Designing a minibinder against RimI

A histidine sits near one edge of a helical patch on RimI, the ribosomal protein S18 acetylase from Neolewinella, among acidic residues, a proline and several alanines. A 64-residue minibinder faces this patch with its second and third helices.

Target sequence: MPDQLSLRHANPADVAGIANLHAQSWQLTYRGTFSDDYLDHEAPAERLATWTERFATPNPEMLVTVAEKEGSIVGFYCTFLHYSEDGHMLDNLHVRPGLQGHGIGPKLMRDAAERVSQHDPDGTIFLWVLTDNEGAIRFYERHGGRRGRTQQLVLAGNKVEAIMMSWPVKKLLELR

Starting binder: MEELLEKFLEAKEKLSPEEFKEFLKKNYKEFAREVSEYFKENGKLSWEIAEFIALVYKIVKKNF

A model of the two together, with the target as the first chain:
């Protein structure tokens, strides 16, 4: 069966699909970090609220791409251009559970680099990943990411320790 | 969720902003749970309802 994965810019009609996938990703990633009650019974509404607000207040520096397969959103990323001195922030990259390991993640990362390069080809893309998420850290390093500083962040009211991973935009464009 | 949503919409319309904050303090967790269950089961909501949910969470995050 041909692979019909496509990437496209998100629009407000995608809010529900993005929020649902984001909540599902949190429910898998943050067990033990956030309470089960929050993850199972509050996070879906909270993610919907967050993404609704983001799309209701247009921000030209917020770039959102969805990966779509057979009419369903199966992955997405969000980038905030010129986020800080550290560069452009890739605000999570999420792939639908059950479809991880099918190359969707690297395709999303390459797309993020392509969109950033249209604004700042010599720039840097960075993200924060929980220090306990060794799988994600290994994935990012395998794809050329460099470790940076650690920092305590607040995520859904929880203090978590995260490490920065960064790439020159040009290095990410070489991702296969 | 229909009944709970109607309760919250009526409260927003009839109560002062401060009274609505107190209403939310008492009721927001039940609201969050019901919306989360509905959203998990259905995967979508109308934009108007989504905007109201976003307003509720904006008030909750600012005050609680």
């Amino acid at each position: 069966m041909p692979d019909q994965l496509s990437l496209r810019h998100a629009n407000p009609a995608d809010v529900a699909g993005i929020a649902n996938l984001h909540a599902q990703s949190w429910q898998l990633t943050y067990r033990g970090t956030f309470s089960d009650d929050y993850l199972d019974h509050e996070a879906p509404a909270e993610r919907l609220a967050t993404w609704t607000e983001r799309f209701a207040t247009p921000n030209p520096e917020m770039l959102v791409t969805v990966a779509e397969k057979e009419g369903s959103i199966v992955g997405f990323y969000c980038t905030f251009l010129h986020y800080s001195e550290d560069g452009h922030m890739l605000d999570n990259l999420h792939v639908r559970p059950g479809l991880q390991g099918h190359g969707i993640g690297p395709k999303l990362m390459r797309d993020a680099a392509e969109r950033v390069s249209q604004h700042d080809p010599d720039g840097t893309i960075f993200l924060w990943v929980l220090t306990d998420n060794e799988g994600a850290i290994r994935f990012y390093e395998r794809h050329g990411g460099r470790r940076g500083r650690t920092q305590q962040l607040v995520l859904a009211g929880n203090k978590v320790e995260a490490i920065m991973m960064s790439w020159p935009v040009k290095k990410l464009l070489e991702l296969r | 969720m229909e009944e709970l949503l109607e309760k919250f919409l009526e409260a927003k319309e009839k109560l002062s902003p401060e009274e609505f904050k107190e209403f939310l303090k008492k009721n927001y967790k039940e609201f969050a749970r019901e919306v989360s269950e509905y959203f998990k089961e259905n995967g979508k909501l109308s934009w108007e309802i989504a905007e109201f949910i976003a307003l509720v969470y904006k008030i909750v995050k600012k005050n609680f």

Every structure and outcome here comes from computation, with nothing measured at the bench. Each variant is compared with the parent sequence, the best design up to that point. Mutations are always in the binder, and the residues they contact are the target's.

Q: Binder A32 grazes H41, E42 and A45, while F39 rests on A16, A19, N20, P44 and L48. Would A to D at position 32 with F to L at position 39 beat the parent sequence?

A: Probably not; it is predicted to fall far short, with no reliable docking. Aspartate may be repelled by the target's E42.

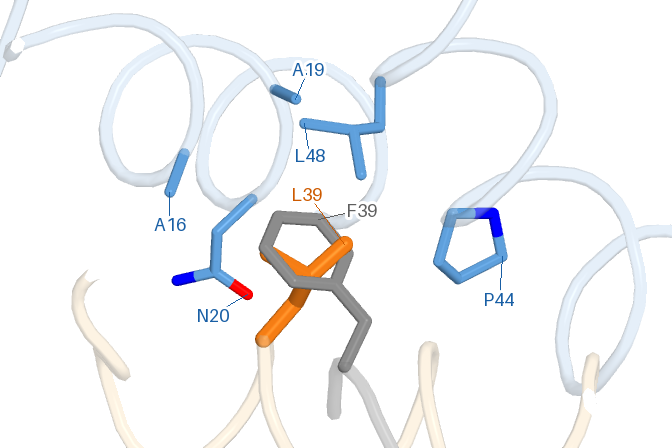
F to L at position 39 near target A16, N20, P44 and L48, with the old side chain gray, the new orange and target residues blue. Here and below, any dashes link polar atoms that lie close in one sampled model; some don't hold up in repeat predictions, and the text doesn't count them.

Q: Binder K7 has no lasting target contact. Is K to R at position 7, with F to L at position 39, better or worse?

A: Neither; predicted binding is about the same. R7 stays uninvolved, and L39 keeps A16, P44 and L48, so leucine seems an adequate substitute.

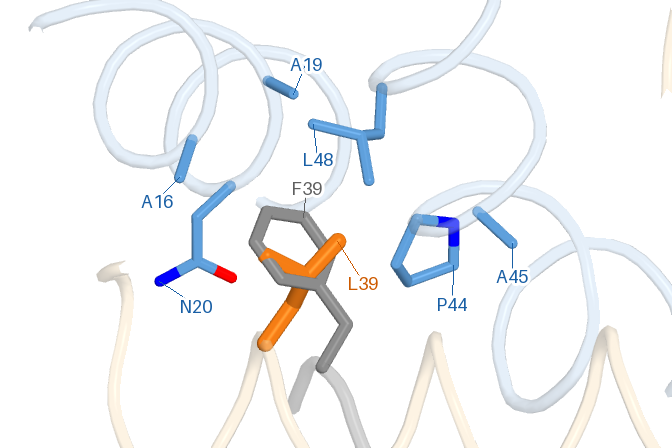
F to L at position 39 beside target A16, P44 and L48.

Q: Binder A54 lies against A49 and T52. Does A to S at position 54, with F to L at position 39, improve the fit?

A: No, predicted binding worsens. S54 keeps both neighbors, but binder S36 and E37 lose hydrogen bonds. A hydroxyl may suit this snug spot less than a plain methyl.

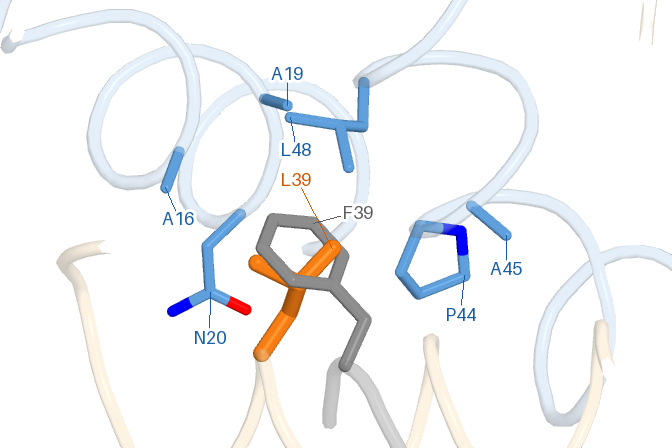
F to L at position 39 near target N20, P44 and L48.

Q: Binder R33 forms a salt bridge with D37 and both packs against and hydrogen-bonds to H41. What happens with R to L at position 33 and F to L at position 39?

A: Binding likely drops sharply. L33 still touches H41 but cannot make arginine's polar contacts, a plausible cause.

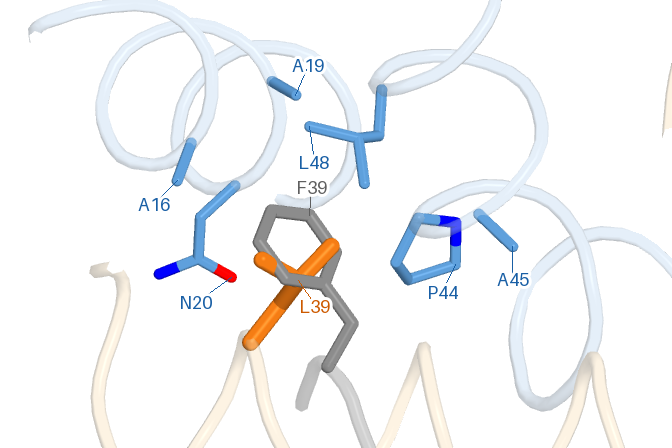
F to L at position 39 facing target A16, P44 and L48.

Q: Binder A50 touches T52. After A to Q at position 50 and F to L at position 39, how well does the design bind?

A: Probably better than before. Q50 reaches L48 as well as T52, while L39 rests on P44 and L48. Since L39 brought no gain in earlier pairings, glutamine's reach is the likelier explanation, though it is never tested alone. Both mutations enter the parent sequence.

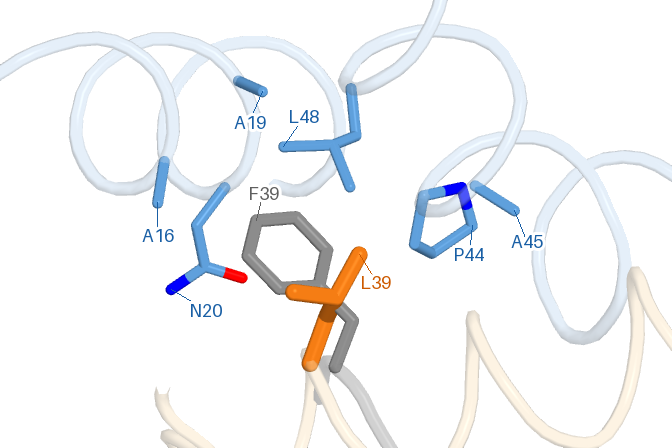
F to L at position 39 alongside target P44, A45 and L48.

Q: Would R to N at position 33, which holds D37 and H41, and A to W at position 54, against A49 and T52, outdo the new parent sequence?

A: Probably not; it is predicted to be far weaker, with no convincing pose. Asparagine may be too short and tryptophan too bulky.

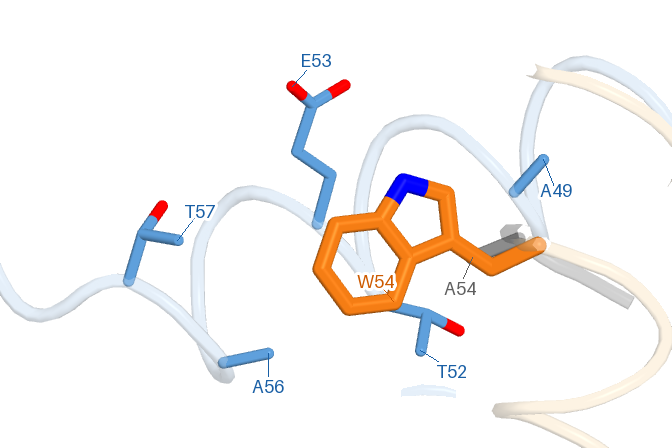
A to W at position 54 near target A49, T52 and E53.

Q: Binder L39 sits on P44 and L48, and A54 on A49 and T52. Is L to I at position 39 with A to Q at position 54 a step up or down?

A: A large step down in predicted binding, leaving the docking uncertain. Isoleucine branches near the backbone and glutamine needs room, so either could spoil the fit.

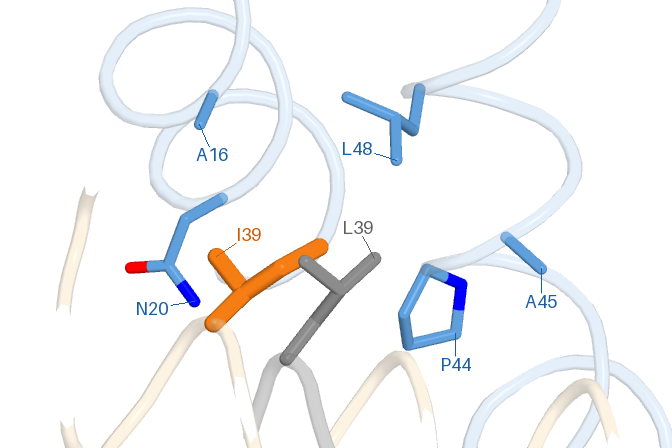
L to I at position 39 near target A16, P44 and L48.

Q: Binder K40 hydrogen-bonds to the target's D40 backbone and touches P44, while Y57 covers A45, E46 and A49. Do K to Q at position 40 and Y to I at position 57 improve complementarity?

A: Yes, predicted binding improves. Q40 keeps P44 and hydrogen-bonds to Q27, I57 covers the same residues as tyrosine, and binder R33 gains a backbone hydrogen bond with H41. The helices may seat better, though the mutations' effects cannot be separated. Both are carried forward.

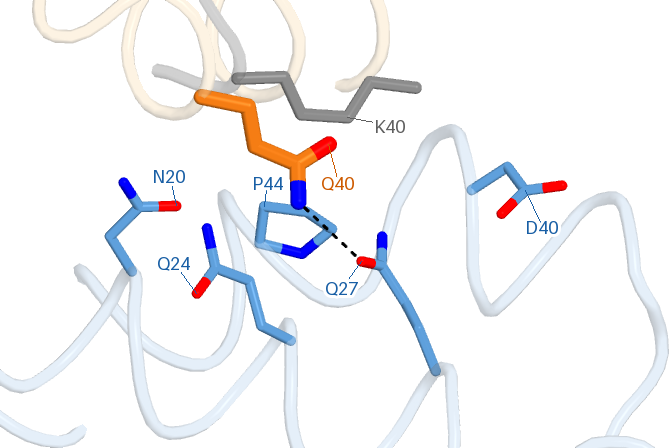
K to Q at position 40 near target Q27, D40 and P44.

Q: Binder A32 now packs against E42, and N42, in a loop, brushes N20. What happens with A to K at position 32 and N to H at position 42?

A: Binding likely stays put. K32 forms salt bridges with E42 and E46, while H42 finds no consistent partner. Exposed charge pairs often gain little because water competes for them.

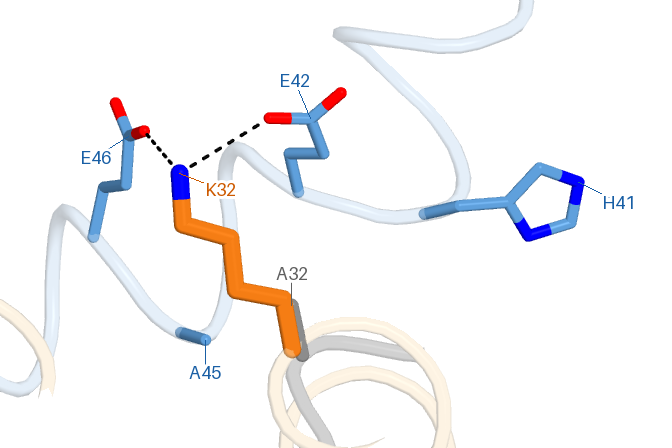
A to K at position 32 beside target E42 and E46.

Q: Binder E51 only skims T52 and A56. How does the design bind after E to L at position 51 and A to K at position 32?

A: Probably about as well as before. L51 settles against T52 and the lysine's salt bridges return, but these contacts may be too peripheral to matter.

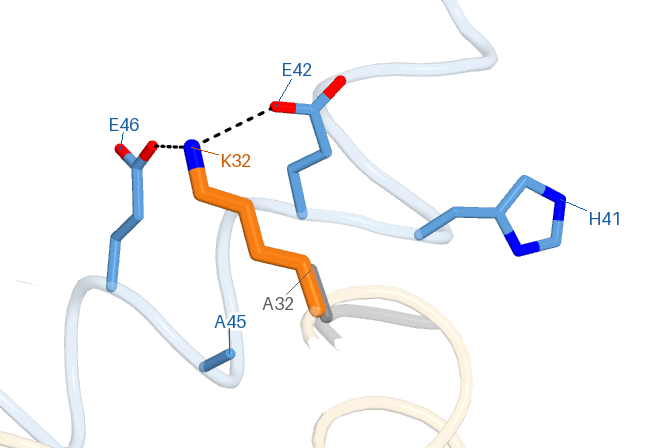
A to K at position 32 near target H41, E42 and E46.

Q: Binder K58 has only slight contact with E53. Would K to R at position 58 with A to K at position 32 beat the parent sequence?

A: Probably not; they would be even. R58 is just as marginal, and K32's salt bridges again bring no predicted benefit.

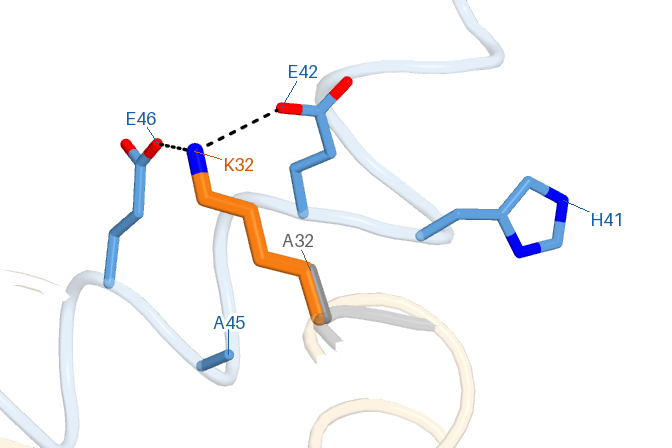
A to K at position 32 facing target E42, A45 and E46.

Q: Binder R33 grips H41, and K58 grazes E53. Is R to I at position 33 with K to I at position 58 better or worse?

A: Much worse in the prediction, which finds no dependable pose. As with the other replacements at 33, losing arginine's polar reach is a reasonable suspect.

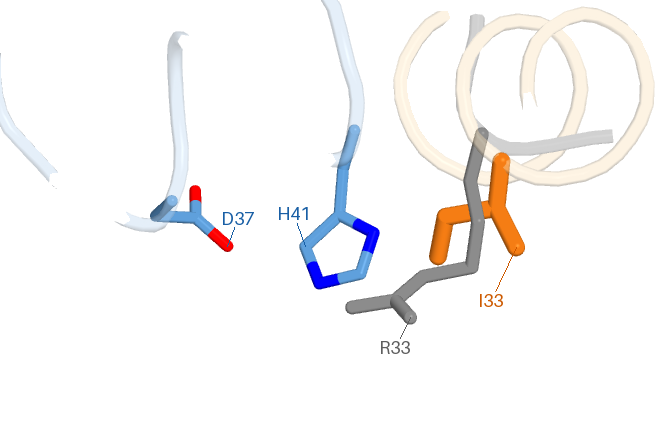
R to I at position 33, overlaid on the parent's pose near target D37 and H41.

Q: Binder Q40 contacts Q27 and P44, and A54 meets A49 and T52. Do Q to N at position 40 and A to Q at position 54 improve the fit?

A: No, predicted binding worsens greatly, and the binder's placement becomes unclear. Asparagine may fall short of Q27, while glutamine may crowd the target helix.

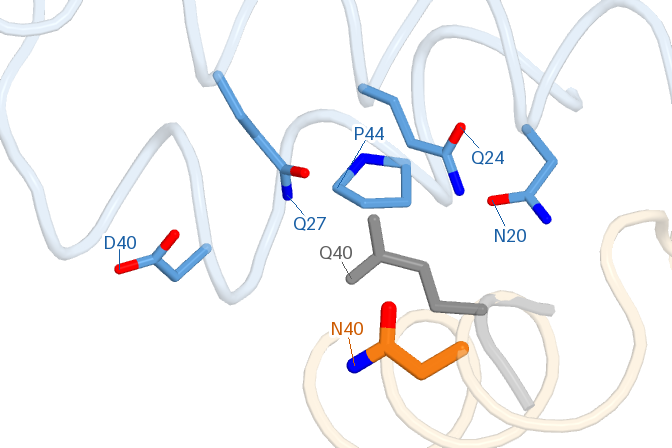
Q to N at position 40, overlaid on the parent's pose near target Q27 and P44.

Q: Binder S36 hydrogen-bonds to the backbone of H41 and A45 and packs on H41 and P44; A32 touches E42. What happens with S to Y at position 36 and A to N at position 32?

A: Binding likely falls steeply. Y36 retains only P44, N32 scarcely reaches the target, and binder R33 lets go of H41. The ring probably pries apart surfaces that serine held close.

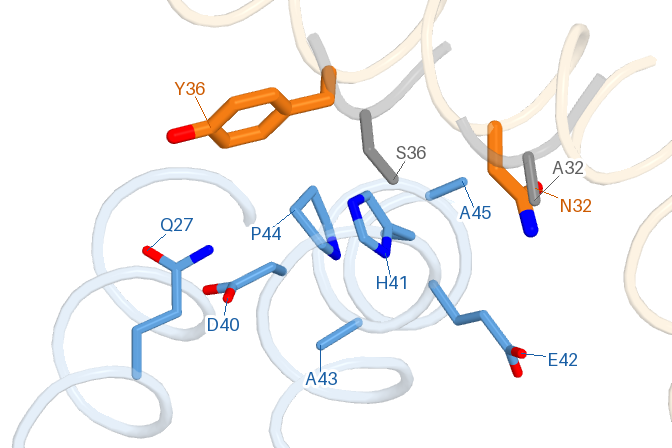
S to Y at position 36 and A to N at position 32 around target H41, E42 and P44.

Q: Binder V35 rests on A45, and A54 on A49 and T52. How is binding after V to E at position 35 and A to Y at position 54?

A: Probably far weaker than before, with no trustworthy pose. A charge against alanine and a ring in a tight space are both plausible liabilities.

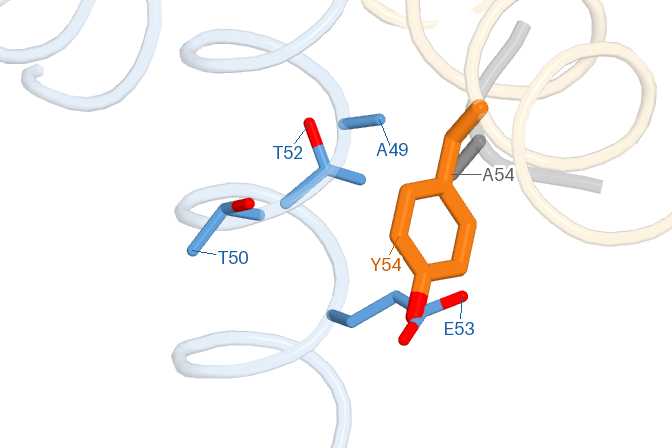
A to Y at position 54, overlaid on the parent's pose near target A49 and T52.

Q: Would A to E at position 54, against A49 and T52, and K to E at position 58, barely reaching E53, surpass the parent sequence?

A: Probably not; it is predicted to trail badly, without a settled pose. Both glutamates would lie near the target's E53, suggesting repulsion as well as crowding.

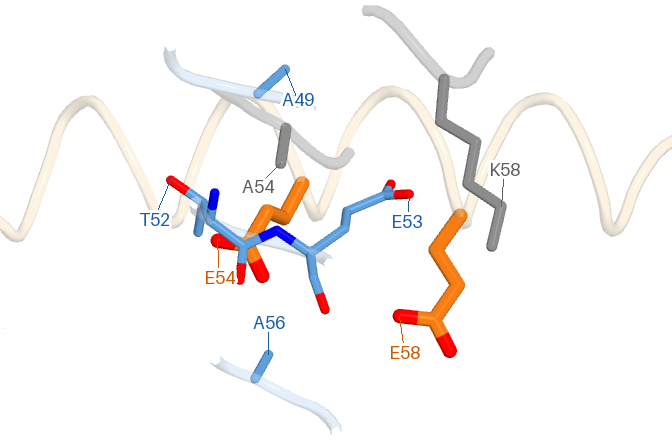
A to E at position 54 and K to E at position 58, overlaid on the parent's pose near target T52 and E53.

Q: Binder S36 bonds to the target backbone, while L39 now spans A16, A19, N20 and P44. Is S to Q at position 36 with L to H at position 39 better or worse?

A: Predicted binding is far worse, and no clear docking emerges. Glutamine may not fit serine's niche, and histidine brings polarity to a largely nonpolar patch.

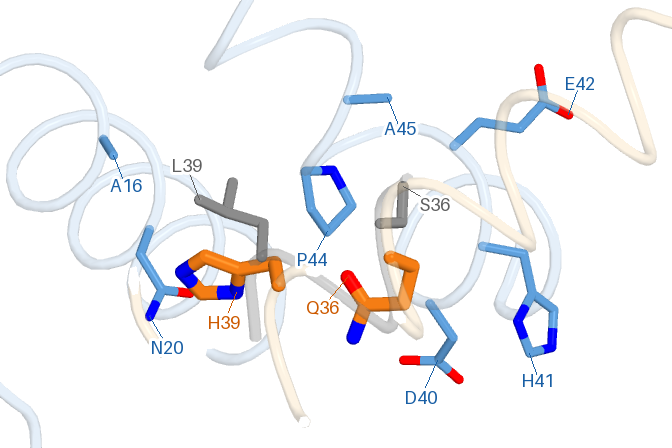
S to Q at position 36 and L to H at position 39, overlaid on the parent's pose near target N20, H41 and P44.

Q: Binder V35 covers A45, and Q40 contacts Q27 and P44. Do V to A at position 35 and Q to M at position 40 improve complementarity?

A: No, predicted binding drops. M40 spreads over N20, A23, Q24 and P44 but lacks the Q27 hydrogen bond, A35 hardly reaches A45, and binder W47 loses P12, V15 and T52. The added packing apparently cannot offset those losses.

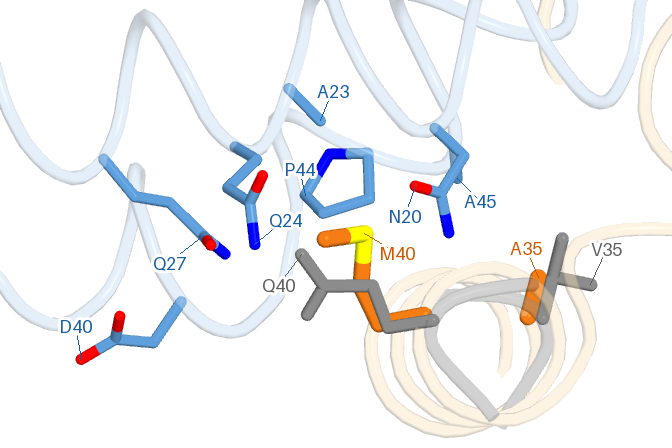
Q to M at position 40 and V to A at position 35 near target Q24, Q27, P44 and A45.

The best design combines F to L at position 39, K to Q at position 40, A to Q at position 50 and Y to I at position 57. It has a confidently modeled interface and is predicted to bind far better than the start.

Final binder: MEELLEKFLEAKEKLSPEEFKEFLKKNYKEFAREVSEYLQENGKLSWEIQEFIALVIKIVKKNF

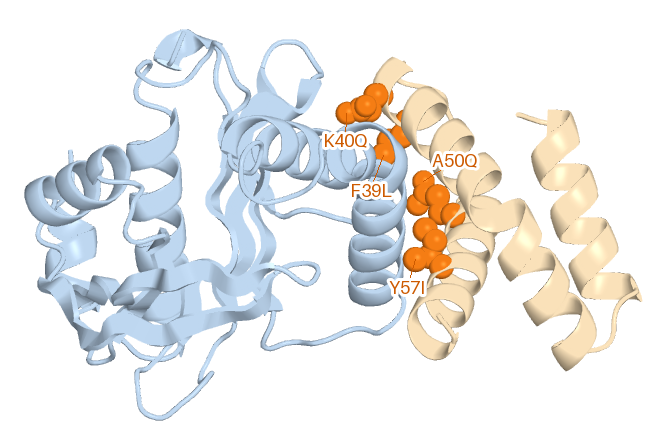
The final complex, with the target pale blue, the binder pale orange and side chains that differ from the start as orange spheres.

So what does RimI want? With the caveat that mutations came in pairs, the predictions favor arginine at binder position 33 and a small serine at 36, both hydrogen-bonding around the target's H41. They favor nonpolar valine at 35 against A45, leucine at 39 by P44, and glutamine at 40 reaching Q27.

On the binder's third helix, they favor glutamine at 50 over L48 and T52, alanine at 54, and isoleucine at 57 over A45, E46 and A49. Binder W47, on the patch around V15, and K61, paired with E46, also contribute contacts but are never varied.

The predictions argue against anything larger at 36 or 54, against replacing the arginine at 33, and against acidic side chains near the target's glutamates. Extra salt bridges from position 32 appear tolerated but bring no predicted gain.